Edits to a minibinder against an archaeal DUF504 domain-containing protein

The target was a DUF504 domain-containing protein from Archaea.

Target sequence: MSTPRELLNRIKWSVSPSLEDVLVYYVDRGAPSDVGCVQGEVIEKLERGLFVLKGGTHIPYHRIFRIEHRGTPIYYREDKDPRAKPPRS

Starting binder sequence: MSKKEMAKIQKETLVIMGNTLIEQGIDEKFMNFFMREVDEGDDFDVYMNIFYVLLDHLENMEKDGKLTSPIAKEILEKLKIIIKELEEFDKSQ

Predicted structure:
């Protein structure tokens, strides 16, 4: 299975330099439901271990649990999805 | 050797590297973030990406002329070797 880094780079270099029609879902402690979501267009740079948003936020690829391209999930780690887990006791 | 067994080794290695880098004065903000990611990690793929995060940071420090500790430079070179070995392990699975 391709990694989040490989998938994002593949789209960027083969389909759309701005990562058009890409949605990236990642674990974001403190956000609603502990989920962050960014559109591909706000991703400024794809480094080896993390990606950088316009505005300077750095997010490690290992926090990504879901990537959608053109509305279709191309990567999904249900075991990492905060919404797929039972509430904490 | 399984990915589960290797993940344990990855975590131990990252902790040792992190504590050494803290002793060498690598910036507190990054090292706090790094050690937290290591502590919260739970599988091979997570630790593999944490190795890449550390590599990015140290290489950026070297490029900016901020990686001056000989011990930290040695960790950077060991990190490159370890990452290559882990990539080969992953391919063999």
């Amino acid at each position: 299975m391709s990694t989040p880094r490989e998938l994002l780079n593949r789209i960027k270099w083969s389909v759309s330099p701005s990562l058009e029609d890409v949605l990236v879902y990642y674990v974001d402690r403190g956000a609603p439901s502990d989920v962050g979501c960014v559109q591909g267009e706000v991703i400024e740079k794809l480094e080896r271990g993390l990606f950088v948003l316009k505005g300077g936020t750095h997010i490690p690829y290992h926090r990504i649990f879901r990537i959608e391209h053109r509305g279709t999930p191309i990567y999904y780690r249900e075991d990492k999805d905060p919404r797929a887990k039972p509430p904490r006791s | 050797m399984s990915k589960k067994e290797m993940a344990k080794i990855q975590k131990e290695t990252l902790v040792i590297m992190g504590n050494t880098l803290i002793e060498q004065g690598i910036d507190e903000k990054f090292m706090n973030f790094f050690m937290r990611e290591v502590d919260e990690g739970d599988d091979f793929d997570v630790y593999m990406n944490i190795f890449y995060v550390l590599l990015d940071h140290l290489e950026n420090m070297e490029k900016d002329g901020k990686l001056t500790s000989p011990i930290a430079k040695e960790i950077l070179e060991k990190l490159k070797i370890i990452i290559k070995e882990l990539e080969e392990f992953d391919k063999s699975q």

All structures and outcomes were computed, and none was confirmed by experiment.

The first candidate combined the binder edits N49S and Y52W in helix 3. N49 had packed against target G49 and H62, hydrogen bonding to the glycine backbone and to the histidine, while Y52 lay against target R48. Predicted binding was much weaker than for the starting design, and the binder could not be placed reliably. Serine may have been too short to bridge both partners, or tryptophan too bulky, but the effects could not be separated.

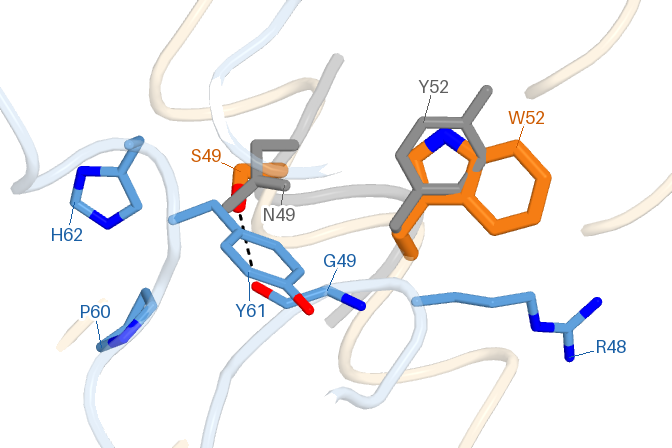
N49S and Y52W near target R48, G49 and H62, with old side chains in gray, new ones in orange and target residues in blue. These views use one predicted model apiece and draw its polar contacts as dashes; the description keeps to bonds found in a majority of the models.

The next candidate carried D43E and V53Q. D43, in a binder loop, had formed salt bridges with target R77 and K80, and V53, in helix 3, had rested on target G49. The modelled interface deteriorated sharply, leaving no dependable pose. A longer acid may have misaligned the salt bridges, or a polar amide may have suited the glycine surface poorly.

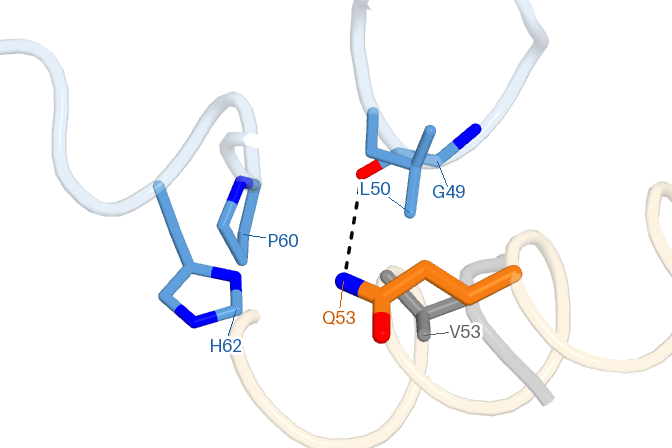
V53Q near target G49, L50, P60 and H62.

N60K replaced a helix 3 residue that had no lasting contact with the target. Predicted binding was essentially unchanged. The lysine found no steady partner either, and the starting design remained the current lead.

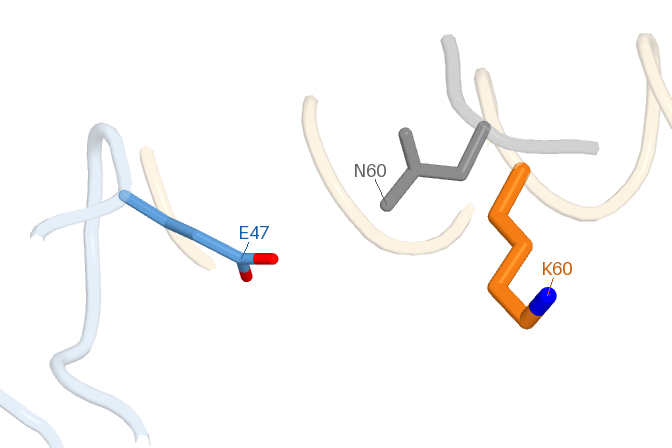
N60K near target E47.

D42H changed a loop aspartate that had paired with target K80. The edit was predicted to weaken binding, and the placement of the binder became uncertain. A largely neutral histidine probably could not replace the attraction between acid and lysine.

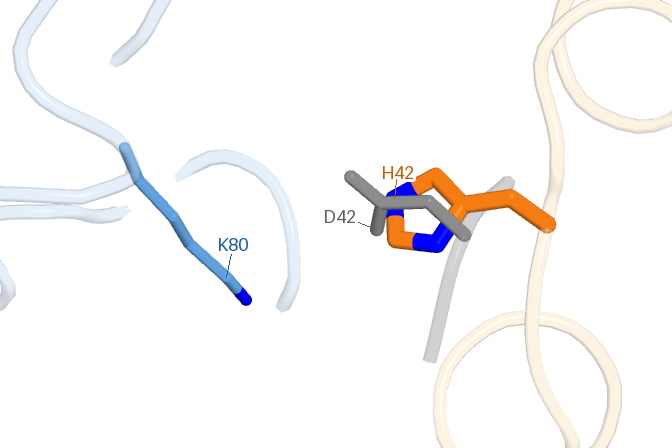
D42H near target K80.

Y52I exchanged the aromatic ring lying against target R48 for a smaller, branched side chain. Predicted binding was much stronger, and this candidate became the current lead. I52 still packed on R48, while binder D56 lost its packing on that arginine and its hydrogen bond to the target G49 backbone. Isoleucine may have fitted the arginine's aliphatic stem better, although the contacts alone did not explain the gain.

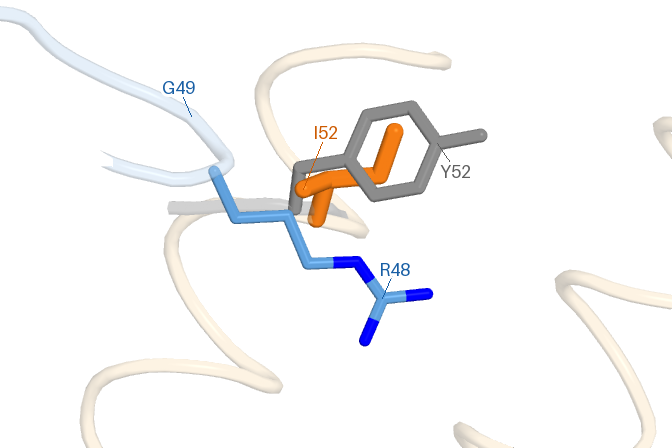
Y52I near target R48 and G49.

D45I removed a helix 3 acid that formed a salt bridge with target R77 in the current lead. Expected affinity stayed about the same, and the edit was not kept. I45 only grazed R77, and binder E37 stopped packing on target H62. The salt bridge appeared dispensable, perhaps because binder D43 could also pair with that arginine.

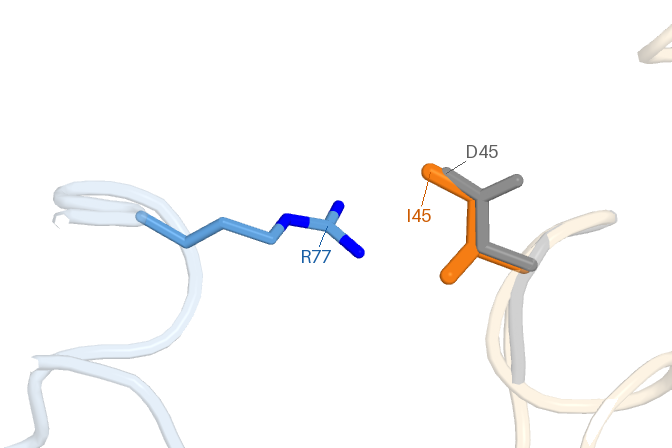
D45I near target R77.

I50A shortened a helix 3 side chain that packed against target H62. The candidate was predicted to bind far worse and had no reliable pose. Alanine probably left too little hydrophobic surface to support the histidine ring.

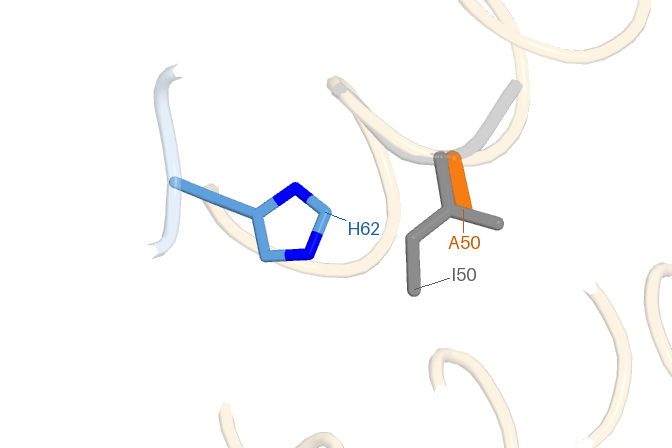
I50A near target H62, with the variant overlaid on the earlier design's pose.

I52L replaced the isoleucine against target R48 with its isomer. The modelled interface deteriorated greatly. L52 still packed on R48, binder L55 and D56 now did so too, and D56 gained a salt bridge to it. These additions did not account for the result. Since both leucine and tyrosine fared much worse than isoleucine, the position seemed to select for shape, possibly branching close to the backbone.

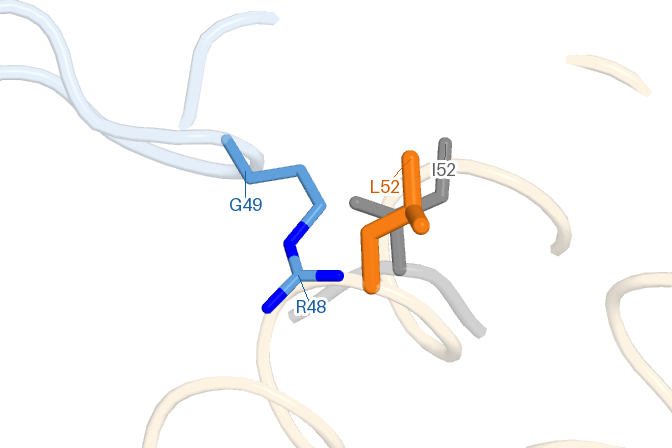
I52L near target R48 and G49.

V46Q put a longer, polar side chain in place of a helix 3 valine that touched target H62. Predicted binding was comparable to that of the current lead, which was retained. Q46 kept the contact with H62, although binder E37 no longer packed there. The site evidently tolerated a polar group.

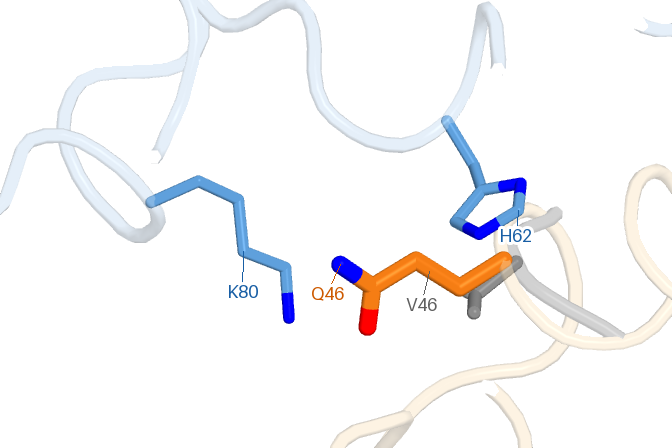
V46Q near target H62 and K80.

F33L and D42R were tried together. F33, in helix 2, had packed on target P60, and D42 was the loop acid that had paired with target K80. The pair was expected to reduce affinity greatly, and no trustworthy pose emerged. Leucine gave up an aromatic face suited to proline, and arginine brought positive charge toward a lysine, so either could have been responsible.

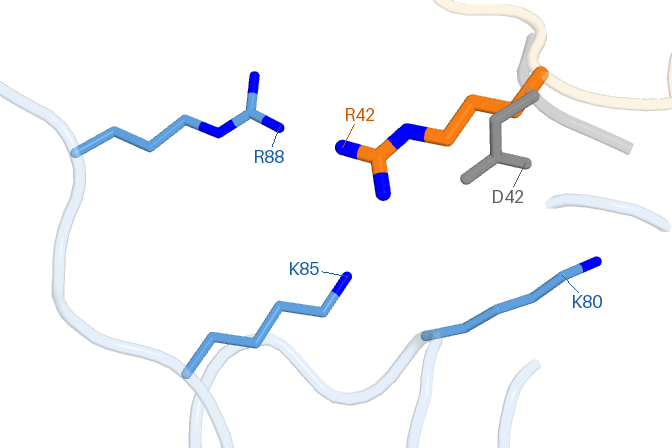
D42R near target K80, K85 and R88.

Another candidate combined E37P and V46A. E37, in helix 2, had packed on and hydrogen bonded to target H62 and formed a salt bridge with target R63, while V46 also touched H62. Predicted binding was far weaker. P37 made no steady contact, whereas A46 still reached H62. Binder F34 gained packing on target L50 and P60, but the salt bridges from binder E40 to target R63 and from binder D45 to target R77 disappeared. Proline may have distorted the helix as well as removing the acid, though alanine could have contributed.

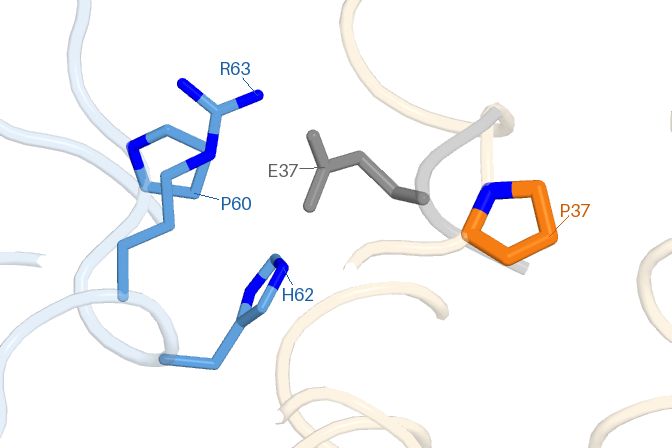
E37P near target P60, H62 and R63.

F33Y and E37K altered the helix 2 residues facing target P60 and target H62 and R63, respectively. This candidate was predicted to bind much worse, with no well-defined placement. Repulsion between the new lysine and R63 was a plausible cause, but the added tyrosine hydroxyl was not tested alone.

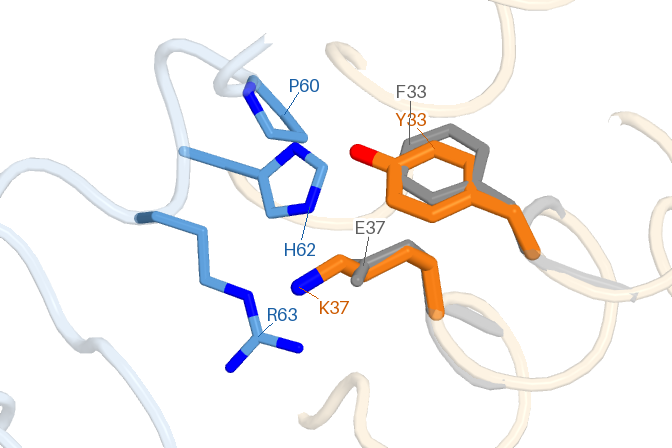
E37K and F33Y near target P60, H62 and R63, with the variant overlaid on the earlier design's pose.

N49Y replaced the asparagine that hydrogen bonded to the target G49 backbone and to target H62. The edit was predicted to weaken binding severely, and the pose became unreliable. A large ring probably could neither fit this space nor reproduce the amide's bonds. Together with the earlier serine candidate, this suggested a specific need for asparagine.

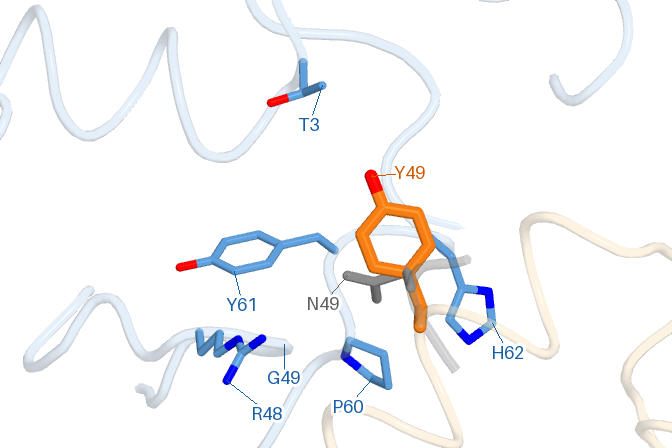
N49Y near target R48, G49, P60 and H62.

V46L enlarged the hydrophobic side chain beside target H62. Predicted binding was much weaker. L46 still packed on H62, and binder E37 lost its packing there, but the same loss had accompanied V46Q without penalty. The contacts therefore left the difference unexplained, although leucine's forked end may have fitted less easily than a flexible glutamine.

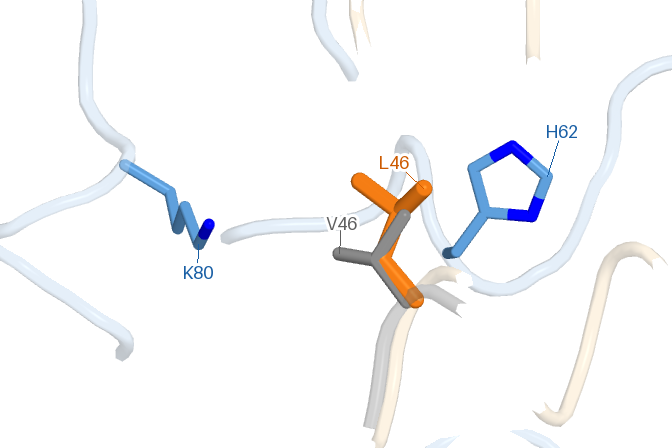
V46L near target H62 and K80.

V46D and V53I changed the valines resting on target H62 and G49, respectively. The modelled interface improved, and both edits were carried into the current lead. D46 kept the H62 contact and formed a salt bridge with target K80, which binder D42 relinquished. I53 reached target P60 as well as G49, and binder E37 also gained packing on P60. Better charge pairing or fuller hydrophobic coverage could have explained the gain, as neither edit was made alone.

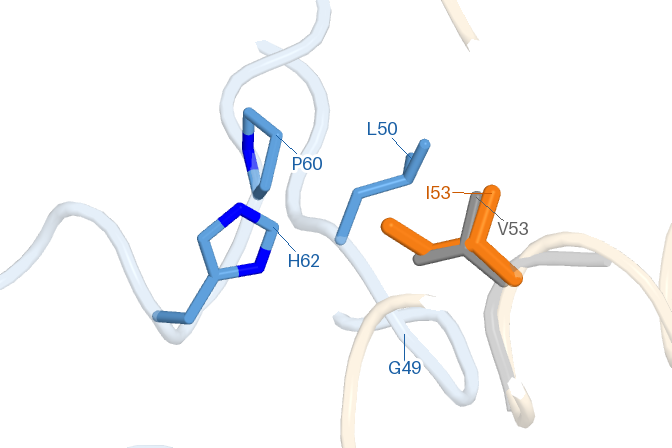
V53I near target G49, L50, P60 and H62.

V15K changed a helix 1 residue with no steady target contact. The edit was expected to enhance affinity and was added to the current lead. K15 made no steady contact either, so any benefit was presumably indirect, perhaps through the binder's own fold or surface charge.

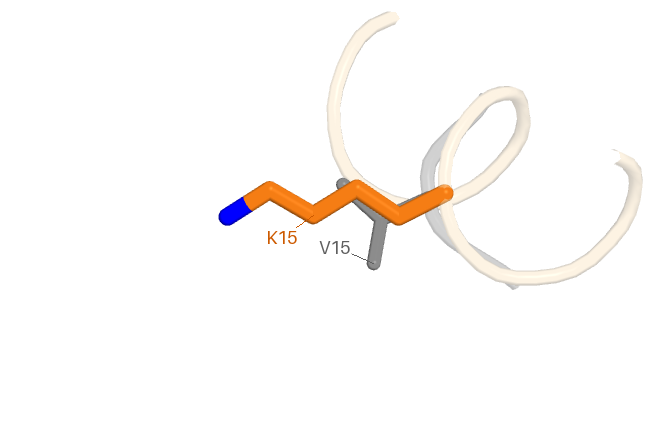
V15K, with no target residue close enough to be drawn.

I53R replaced the isoleucine covering target G49 and P60. Predicted binding was far weaker, and the binder had no convincing placement. A long, charged side chain probably suited this small nonpolar patch poorly, consistent with the earlier candidate containing V53Q.

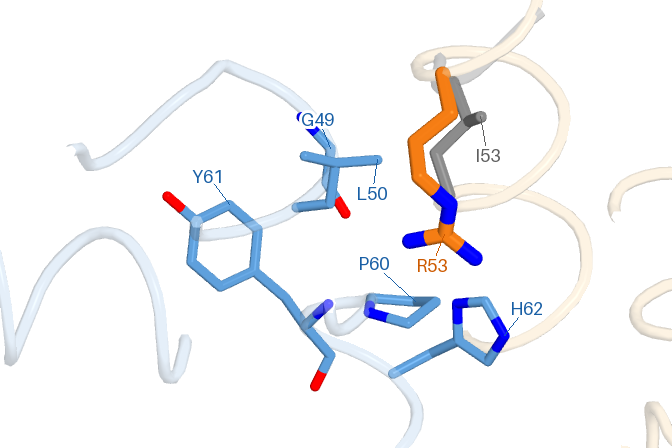
I53R near target G49, L50, P60 and H62, with the variant overlaid on the earlier design's pose.

D46T was combined with K78L. D46 had packed on target H62 and paired with target K80, while K78, in helix 4, had no steady target contact. Predicted binding was about the same, and neither edit was kept. T46 packed on H62 and hydrogen bonded to K80, and L78 found no partner. Binder D42 regained its salt bridge with K80, while binder E37 lost contact with target P60. The hydrogen bond and restored salt bridge may have compensated for the missing charge.

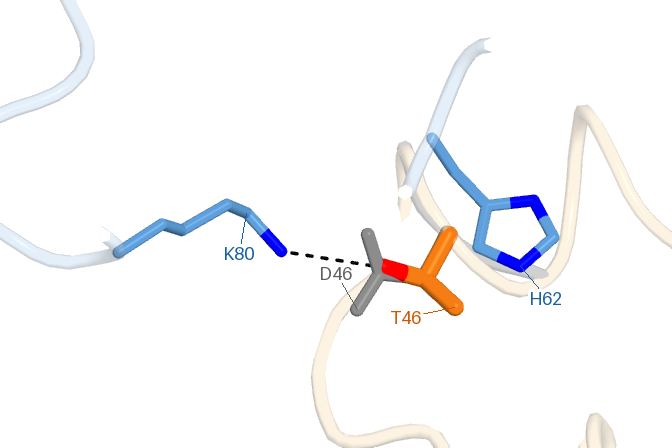
D46T near target H62 and K80.

D56L removed a helix 3 acid that paired with target R48 but also lay near the like-charged target E47. The modelled interface deteriorated markedly. L56 only brushed target R48 and G49. Salt bridges formed from binder E40 to target R29 and from binder E87 to R48, but binder E37 lost its packing on target P60 and H62, and binder D45 its pairing with target R77. The acid's attraction to R48 probably outweighed any repulsion from E47 and helped to position the binder.

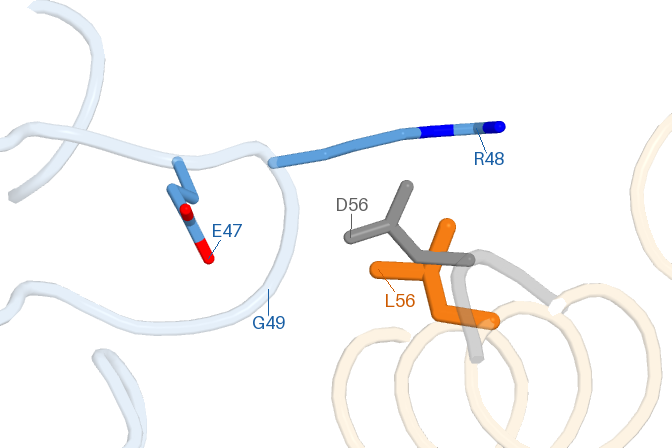
D56L near target E47, R48 and G49.

The best design overall carried V15K, V46D, Y52I and V53I. It was predicted to bind far better than the starting design, with a confidently modelled interface.

Final binder sequence: MSKKEMAKIQKETLKIMGNTLIEQGIDEKFMNFFMREVDEGDDFDDYMNIFIILLDHLENMEKDGKLTSPIAKEILEKLKIIIKELEEFDKSQ

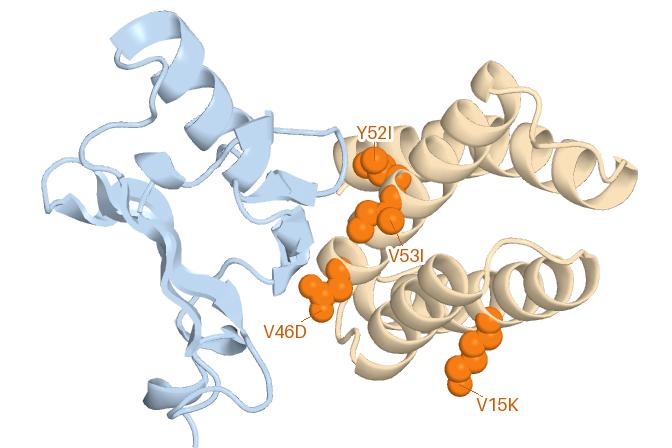
The final complex, with the target in pale blue, the binder in pale orange and side chains that differ from the start as orange spheres.

The predictions favored a closely fitted core on binder helix 3, with N49 bonding to the target G49 backbone and H62, I50 against H62, I52 against target R48, and isoleucine or valine at position 53 over G49. Position 46 accepted valine, glutamine and, alongside other edits, aspartate or threonine, but not leucine. On helix 2, F33 against target P60 and E37 against H62 and R63 seemed worth keeping, although both were changed only in paired edits. Lysine was favored at position 15, away from the interface.

Around this core, the predictions favored binder acids facing the target's basic residues: D56 at R48, D43 at R77 and K80, and D42 or D46 at K80, with D45 more dispensable. They disfavored removing the acid at 56, proline or lysine at 37, shrinking I50, a bulky ring at 49, tyrosine or leucine in place of I52, and long polar or charged side chains at 53.